# Interface mutations in a minibinder against a serine/threonine-protein phosphatase

The target is a eukaryotic serine/threonine-protein phosphatase, represented by this sequence: MNPKDLDKVIDILKKCKLIEEREVRNLCSEAKLLLSKEDNVRNVDIPVIICGDIHGQFHDLKELFNIGNELPHVNYIFLGDYVDRGKYSIETFLLLLALKIKYPLHLTLIRGNHESRQISEIYGFYDECLKKYGSINVWKYCTDVFDYLCIGAIIEGKYFCIHGGLSPSIEKIDELKKIYRFQEIPKNGPLCDIMWSDPNDQNGWTKSPRGAGHLYGQDIVEKFCYINNIHIIARAHQLVMEGYKWSFNKKLVTIWSAPNYCYRCGNIASIMEIDENLFFNFKRFGPSTIDQHYLNNNNTTELRKFPPVYFS

The starting design is a 67-residue minibinder: RRRRRRRFRNEAQEELYEFLEALAADNGISEEEFEEAMEQFEDEFNGWDEDNTPKVIKLFLSYIFSR

The site consists mostly of target loops. On the binder's first helix, Phe19 lies against the target's Cys262, Arg264 and Phe306, and Leu23 against its Tyr261 and Cys265, while binder residues Asp26 and Asn27 make polar contacts. From the binder's third helix, Ile57, Lys58 and Leu61 together cover the target's Met241, Arg264 and Cys265.

All structures, and all judgments of whether binding rises, falls or holds, are computed rather than measured. Each variant adds binder mutations to the best design so far and is compared with it.

## Asp26Gln and Glu31Gln

Glutamine in place of both Asp26 and Glu31 is predicted to weaken binding. Asp26 forms a salt bridge with the target's Arg85 and hydrogen bonds with its Tyr261 and Arg210, whereas Glu31 has no stable partner. The variant cannot be placed reliably on the target, plausibly because a neutral amide cannot sustain the salt bridge. The starting design is retained.

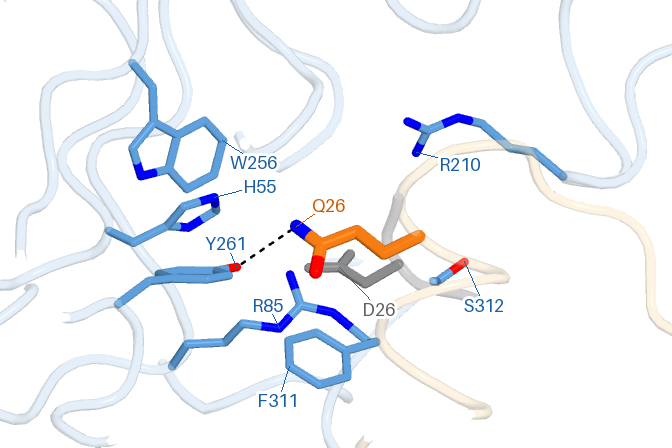
Glutamine (orange) in place of Asp26 (gray), with target residues in blue, including Arg85, Arg210 and Tyr261. Each close-up shows one of several predicted models, with close polar atoms joined by dashes; the description keeps to bonds found in a majority of the models.

## Ala22Met and Phe65Glu

With methionine in place of Ala22 and glutamate in place of Phe65, predicted affinity increases. Phe65 only grazes the target, but Glu65 rests on target Val240 and hydrogen-bonds to the Met241 backbone and, through its own backbone, to Lys245. A carboxylate probably suits this available backbone better than a ring does. Position 22 exchanges target Phe306 for Arg85 and may also contribute. Both mutations are carried forward.

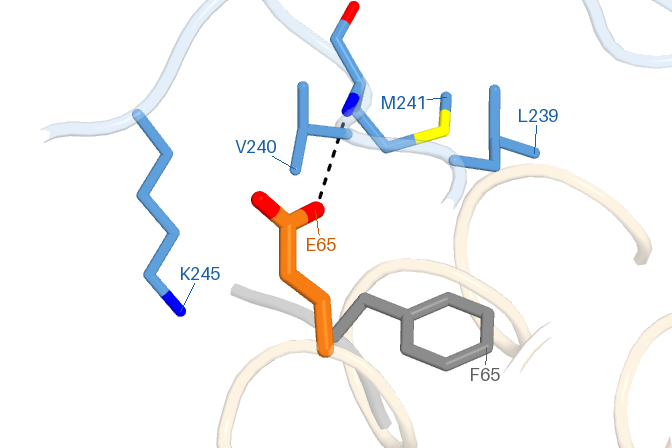
Glutamate in place of Phe65, beside target Leu239, Val240, Met241 and Lys245.

## Glu15Asp and Asn27Met

The variant with aspartate in place of Glu15 and methionine in place of Asn27 underperforms in silico and is discarded. Asp15 gains a salt bridge with target Arg264, but methionine cannot reproduce the asparagine's hydrogen bond to the target's Leu239 backbone. Binder Glu65 also loses its bond to target Lys245. These losses appear to outweigh the new charge pair.

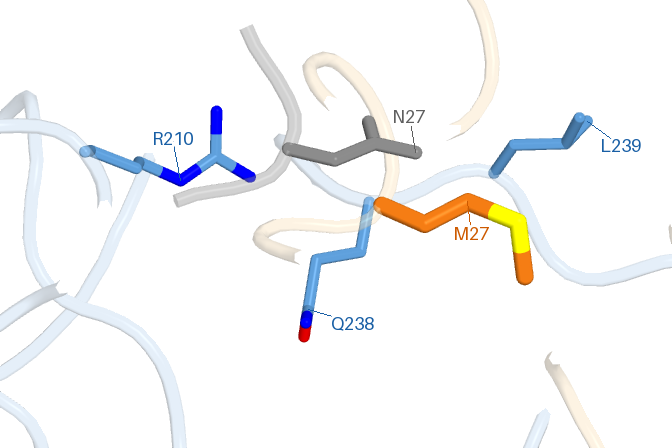
Methionine in place of Asn27, near target Arg210, Gln238 and Leu239.

## Ala25Tyr and Pro54Gln

Computed binding goes up with tyrosine in place of Ala25 and glutamine in place of Pro54. Both original residues scarcely reach the target. In this model, Tyr25 meets target Tyr123, while Gln54 lies against target Gly266 and hydrogen-bonds to Asn260 and the Arg264 backbone. Longer side chains seem to bridge gaps at both positions, although their contributions cannot be separated. Both are kept.

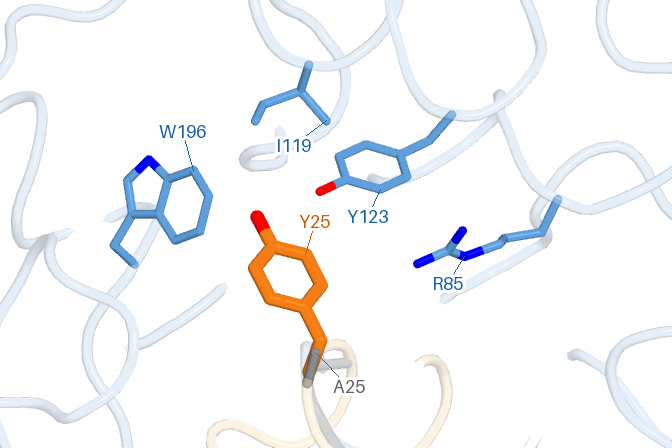
Tyrosine in place of Ala25, with target Arg85, Ile119, Tyr123 and Trp196.

## Leu23Phe and Glu65Arg

Phenylalanine in place of Leu23, with arginine in place of Glu65, comes out far behind in the prediction. No dependable binding arrangement emerges, so explanations are tentative. The ring may crowd the target's Tyr261 and Cys265, where leucine fits, while arginine removes the acceptor for the target's Met241 backbone and brings positive charge near its Lys245. Neither mutation is kept.

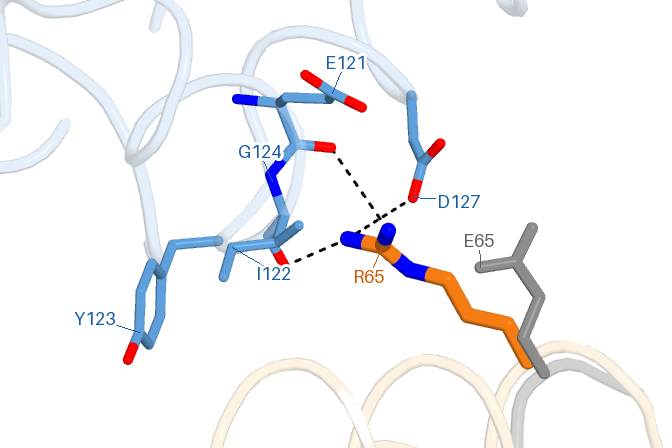
Arginine in place of Glu65, with the previous binder overlaid on the new pose and target Glu121, Tyr123 and Asp127 shown.

## Ile29Ala and Ser62Tyr

With alanine in place of Ile29 and tyrosine in place of Ser62, the variant outperforms the best design so far in silico. Ser62 makes no lasting contact, whereas tyrosine offers a ring to target Met241 and a hydrogen bond to Glu242, although binder Glu65 stops packing against that methionine. Position 29 remains at the fringe of target Pro209, making Tyr62 the likelier, though unproven, contributor. Both mutations are adopted.

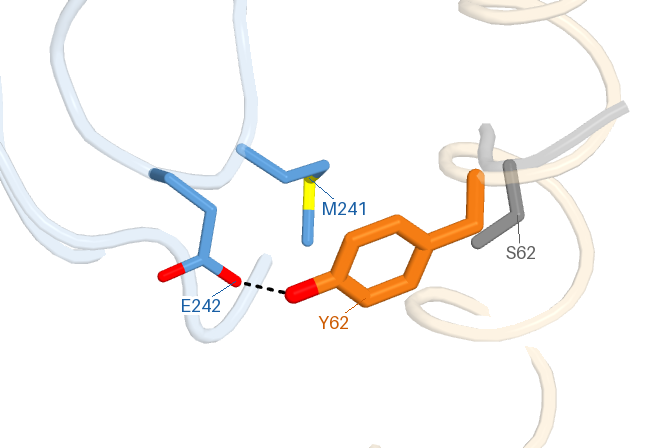
Tyrosine in place of Ser62, beside target Met241 and Glu242.

## Asn27Met and Lys58Gln

Predicted affinity decreases with methionine in place of Asn27 and glutamine in place of Lys58. Gln58 preserves the lysine's packing and adds a hydrogen bond to the target's Gly266 backbone. Met27 touches target Leu239 but again forfeits the bond to its backbone, suggesting that nonpolar contact is a poor substitute here. The pair is set aside.

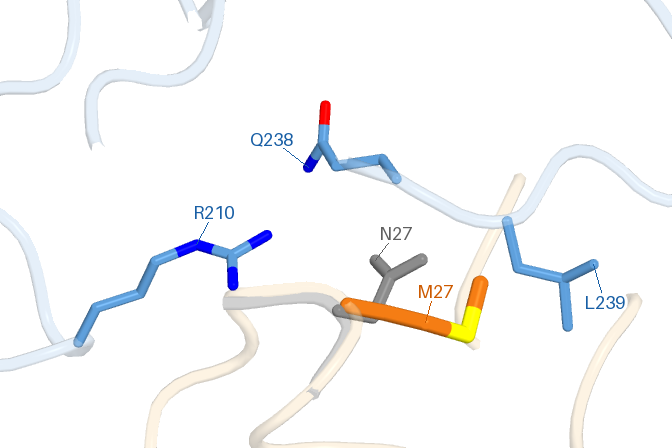
Methionine in place of Asn27, facing target Arg210, Gln238 and Leu239.

## Leu23Val and Asn27Gln

Valine in place of Leu23 and glutamine in place of Asn27 leave computed binding about the same. The smaller valine keeps target Cys265 but loses Tyr261, and Gln27 rests against target Leu239 without bonding to its backbone. Binder Leu61 also loses that leucine, while binder Tyr62 gains packing against target Glu242. The contacts do not readily explain this tolerance, and the variant is not adopted.

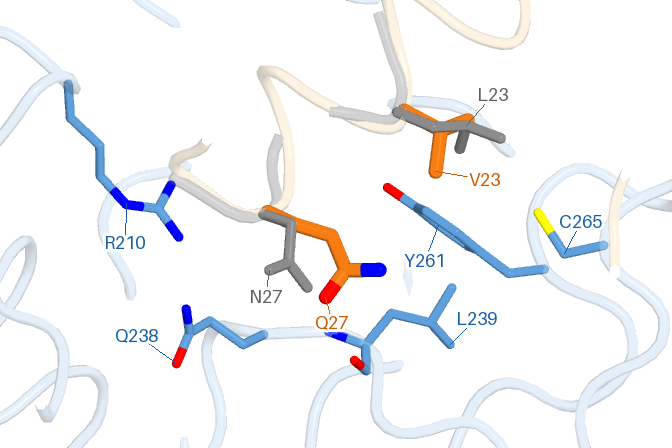
Glutamine in place of Asn27 and valine in place of Leu23, with target Gln238, Leu239, Tyr261 and Cys265.

## Asn27Gln and Arg67Asn

Glutamine in place of Asn27, now with asparagine in place of Arg67, is predicted to weaken binding greatly and is rejected. Gln27 retains the hydrogen bonds to target Gln238 and Leu239, and position 67 gives up only a marginal contact. However, the binder shifts: its Ser30 leaves target Pro209, and its Gln54 loses the bonds to target Asn260 and Arg264. That movement may explain the decline, but Gln27 was tolerated in the preceding variant and cannot simply be blamed.

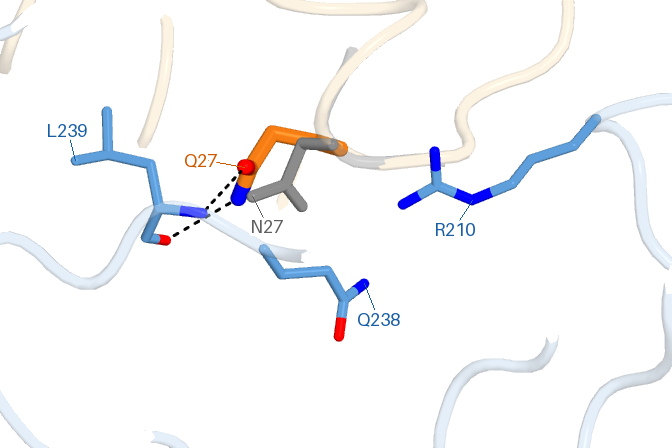
Glutamine in place of Asn27, near target Arg210, Gln238 and Leu239.

## Asn27Ser and Ala29Phe

With serine in place of Asn27 and phenylalanine in place of Ala29, computed binding goes down. Serine keeps the main-chain bond to target Gln238 but loses the packing there and the bond to the Leu239 backbone, probably because it is too short. Phe29, despite its bulk, only brushes target Pro209, as alanine does. Neither is retained.

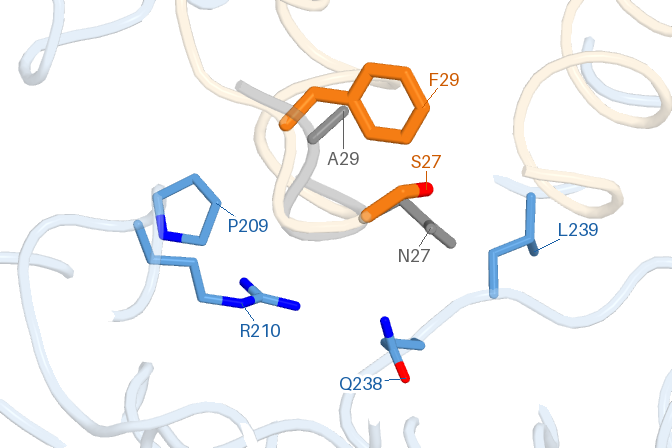
Serine in place of Asn27 and phenylalanine in place of Ala29, with target Pro209, Arg210, Gln238 and Leu239.

## Tyr62His and Glu65Leu

The combination of histidine in place of Tyr62 and leucine in place of Glu65 comes out behind in the prediction. His62 maintains neither of the tyrosine's contacts with target Met241 and Glu242. Leu65 settles against target Leu239 and Met241 but lacks the glutamate's hydrogen bonds. This patch appears to reward polar pairing as well as coverage, and Tyr62 and Glu65 stay.

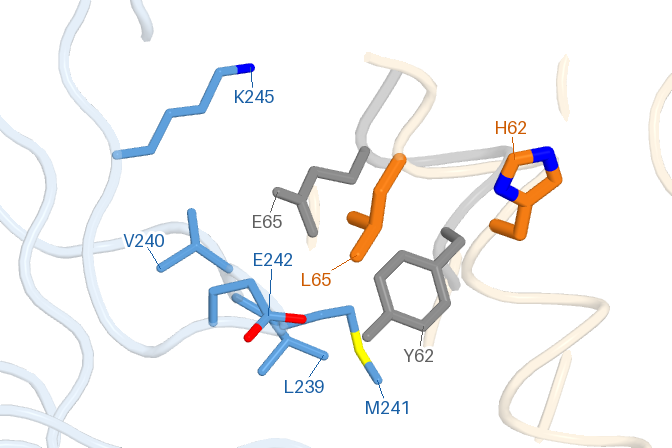
Leucine in place of Glu65 and histidine in place of Tyr62, with target Leu239, Met241, Glu242 and Lys245.

## Glu15His and Ile57Asp

Predicted affinity decreases sharply with histidine in place of Glu15 and aspartate in place of Ile57. In the best design so far, Glu15 leans on target Arg304, and Ile57 covers target Arg264 and Cys265. The variant's placement is uncertain, but burying a carboxylate where a hydrophobic side chain sat would probably be costly, even near an arginine. His15 may also contribute, and both are dropped.

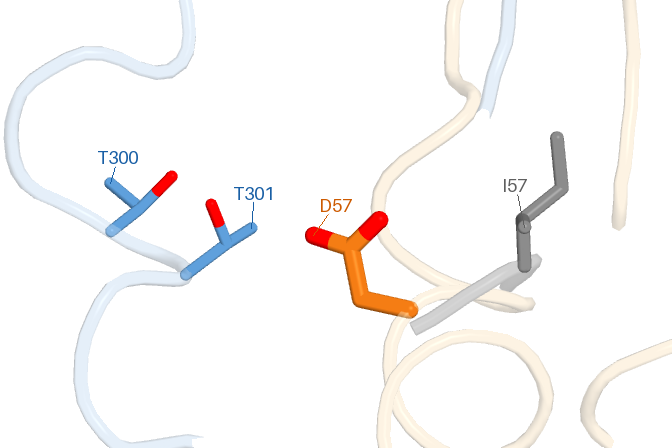
Aspartate in place of Ile57, with the previous binder superimposed on the new pose beside target Thr300 and Thr301.

## Ser30Gln and Gln54Arg

A variant bearing glutamine in place of Ser30 and arginine in place of Gln54 underperforms in silico. Position 30 still contacts target Pro209. Arg54, however, merely skims the target's Asn260, Arg264 and Gly266, losing the glutamine's hydrogen bonds. Its length and its positive charge near a target arginine may both be unfavorable. The design stays as it is.

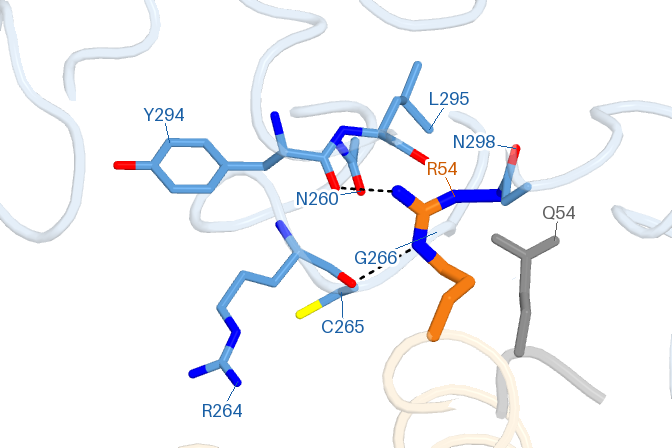
Arginine in place of Gln54, with target Asn260, Arg264, Cys265 and Gly266.

## Glu50Pro and Lys58Gln

Predicted affinity is essentially unchanged by proline in place of Glu50 and glutamine in place of Lys58. Proline removes a salt bridge to target Arg304, which binder Glu15 also ceases to touch, while Gln58 again bonds to the target's Gly266 backbone. The effects may cancel, or each may be small. Neither mutation is carried forward.

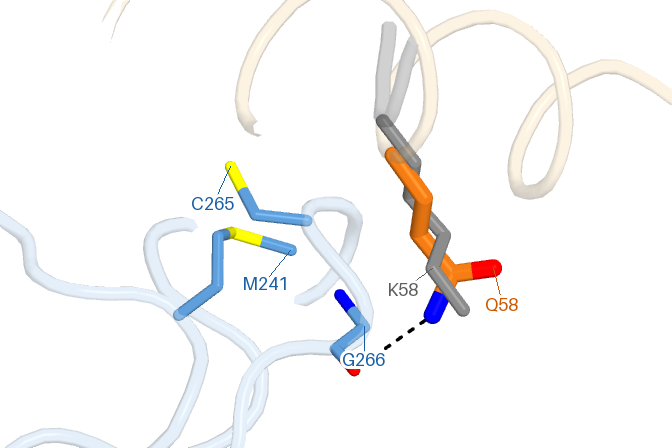
Glutamine in place of Lys58, beside target Met241, Cys265 and Gly266.

## Leu16Phe and Tyr25Phe

Phenylalanine in place of both Leu16 and Tyr25 is predicted to weaken binding and is not kept. Position 16 stays peripheral to target Arg264. Tyr25 has only glancing contacts in the best design so far, whereas Phe25 engages target Tyr123, Trp196 and Arg210. Elsewhere, binder Gln54 and Glu65 lose their bonds to the target backbone, and binder Glu15 leaves target Arg304. The local gain seems to be outweighed by these distant losses.

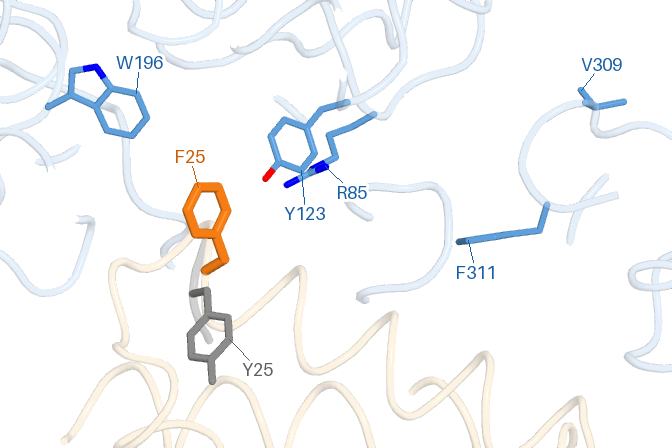
Phenylalanine in place of Tyr25, with target Arg85, Tyr123, Trp196 and Phe311.

## Asp26Pro and Glu50Arg

Computed binding goes down steeply with proline in place of Asp26 and arginine in place of Glu50, and both are rejected. The mutations remove the acidic partners of target Arg85 and Arg304, and no well-defined complex results. Proline may also distort the binder's first helix. Since losing Glu50 was tolerated earlier, position 26 is the stronger suspect, although Arg50 could add repulsion.

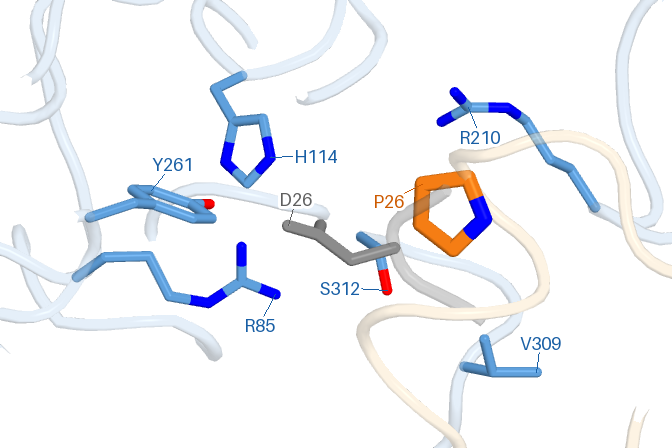
Proline in place of Asp26, with target Arg85, His114, Arg210 and Tyr261.

## Ala12Gln and Tyr25Phe

With glutamine in place of Ala12 and phenylalanine in place of Tyr25, the variant comes out roughly level in the prediction. Position 12 loses a faint contact with target Arg304, and Phe25 hardly reaches target Arg210. The tyrosine hydroxyl thus appears dispensable, which suggests that the earlier decline with Phe25 involves Phe16 or the combination. Neither mutation is adopted.

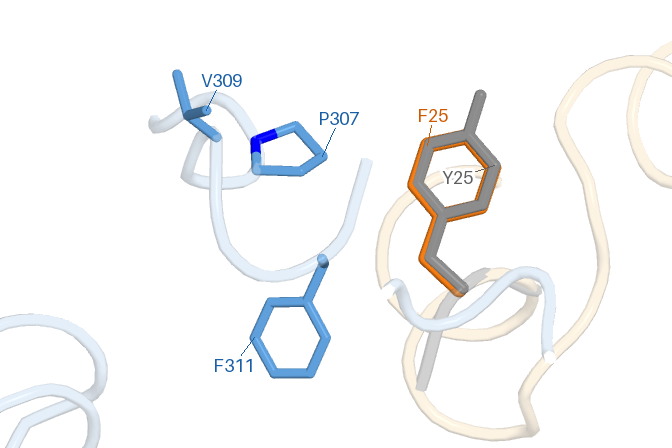
Phenylalanine in place of Tyr25, near target Pro307, Val309 and Phe311.

## The resulting design

The best design overall has this sequence: RRRRRRRFRNEAQEELYEFLEMLAYDNGASEEEFEEAMEQFEDEFNGWDEDNTQKVIKLFLYYIESR

It carries the new residues Met22, Tyr25, Ala29, Gln54, Tyr62 and Glu65. It comes out far ahead of the starting design in the prediction, and its interface is modelled with confidence.

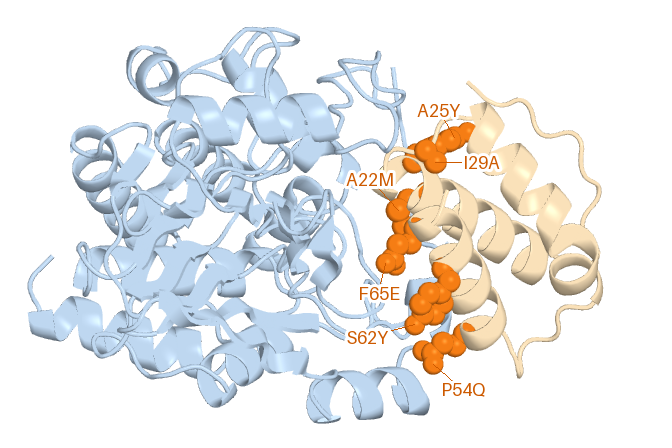
The final complex, with the target pale blue, the binder pale orange and side chains that differ from the start as orange spheres.

## What the target wants from a binder

The predictions favor a hydrophobic center, with binder Phe19, Leu23, Ile57 and Leu61 gathered around target Cys265, and binder Met22 against target Arg85, Phe306 and Val309. Around this center they favor closely matched polar groups. On the binder's first helix, these are an aspartate at 26 for target Arg85 and Tyr261, and an amide at 27, most reliably asparagine, for the target's Leu239 backbone. On the third helix, they are glutamine at 54 for target Asn260 and the Arg264 backbone, tyrosine at 62 for target Met241 and Glu242, and glutamate at 65 for the target's Met241 backbone, beside Lys245.

Because mutations come in pairs, individual preferences remain inferences. Valine at binder position 23, phenylalanine at 25, proline at 50 and glutamine at 58 each appear tolerable in some combination. The predictions disfavor removing the acid at 26, methionine or serine at 27, a bulky ring at 23, a carboxylate at 57, histidine at 62, leucine at 65 and arginine at 54 or 65. More generally, they tend to favor added contacts that leave existing hydrogen bonds to the target's loops intact.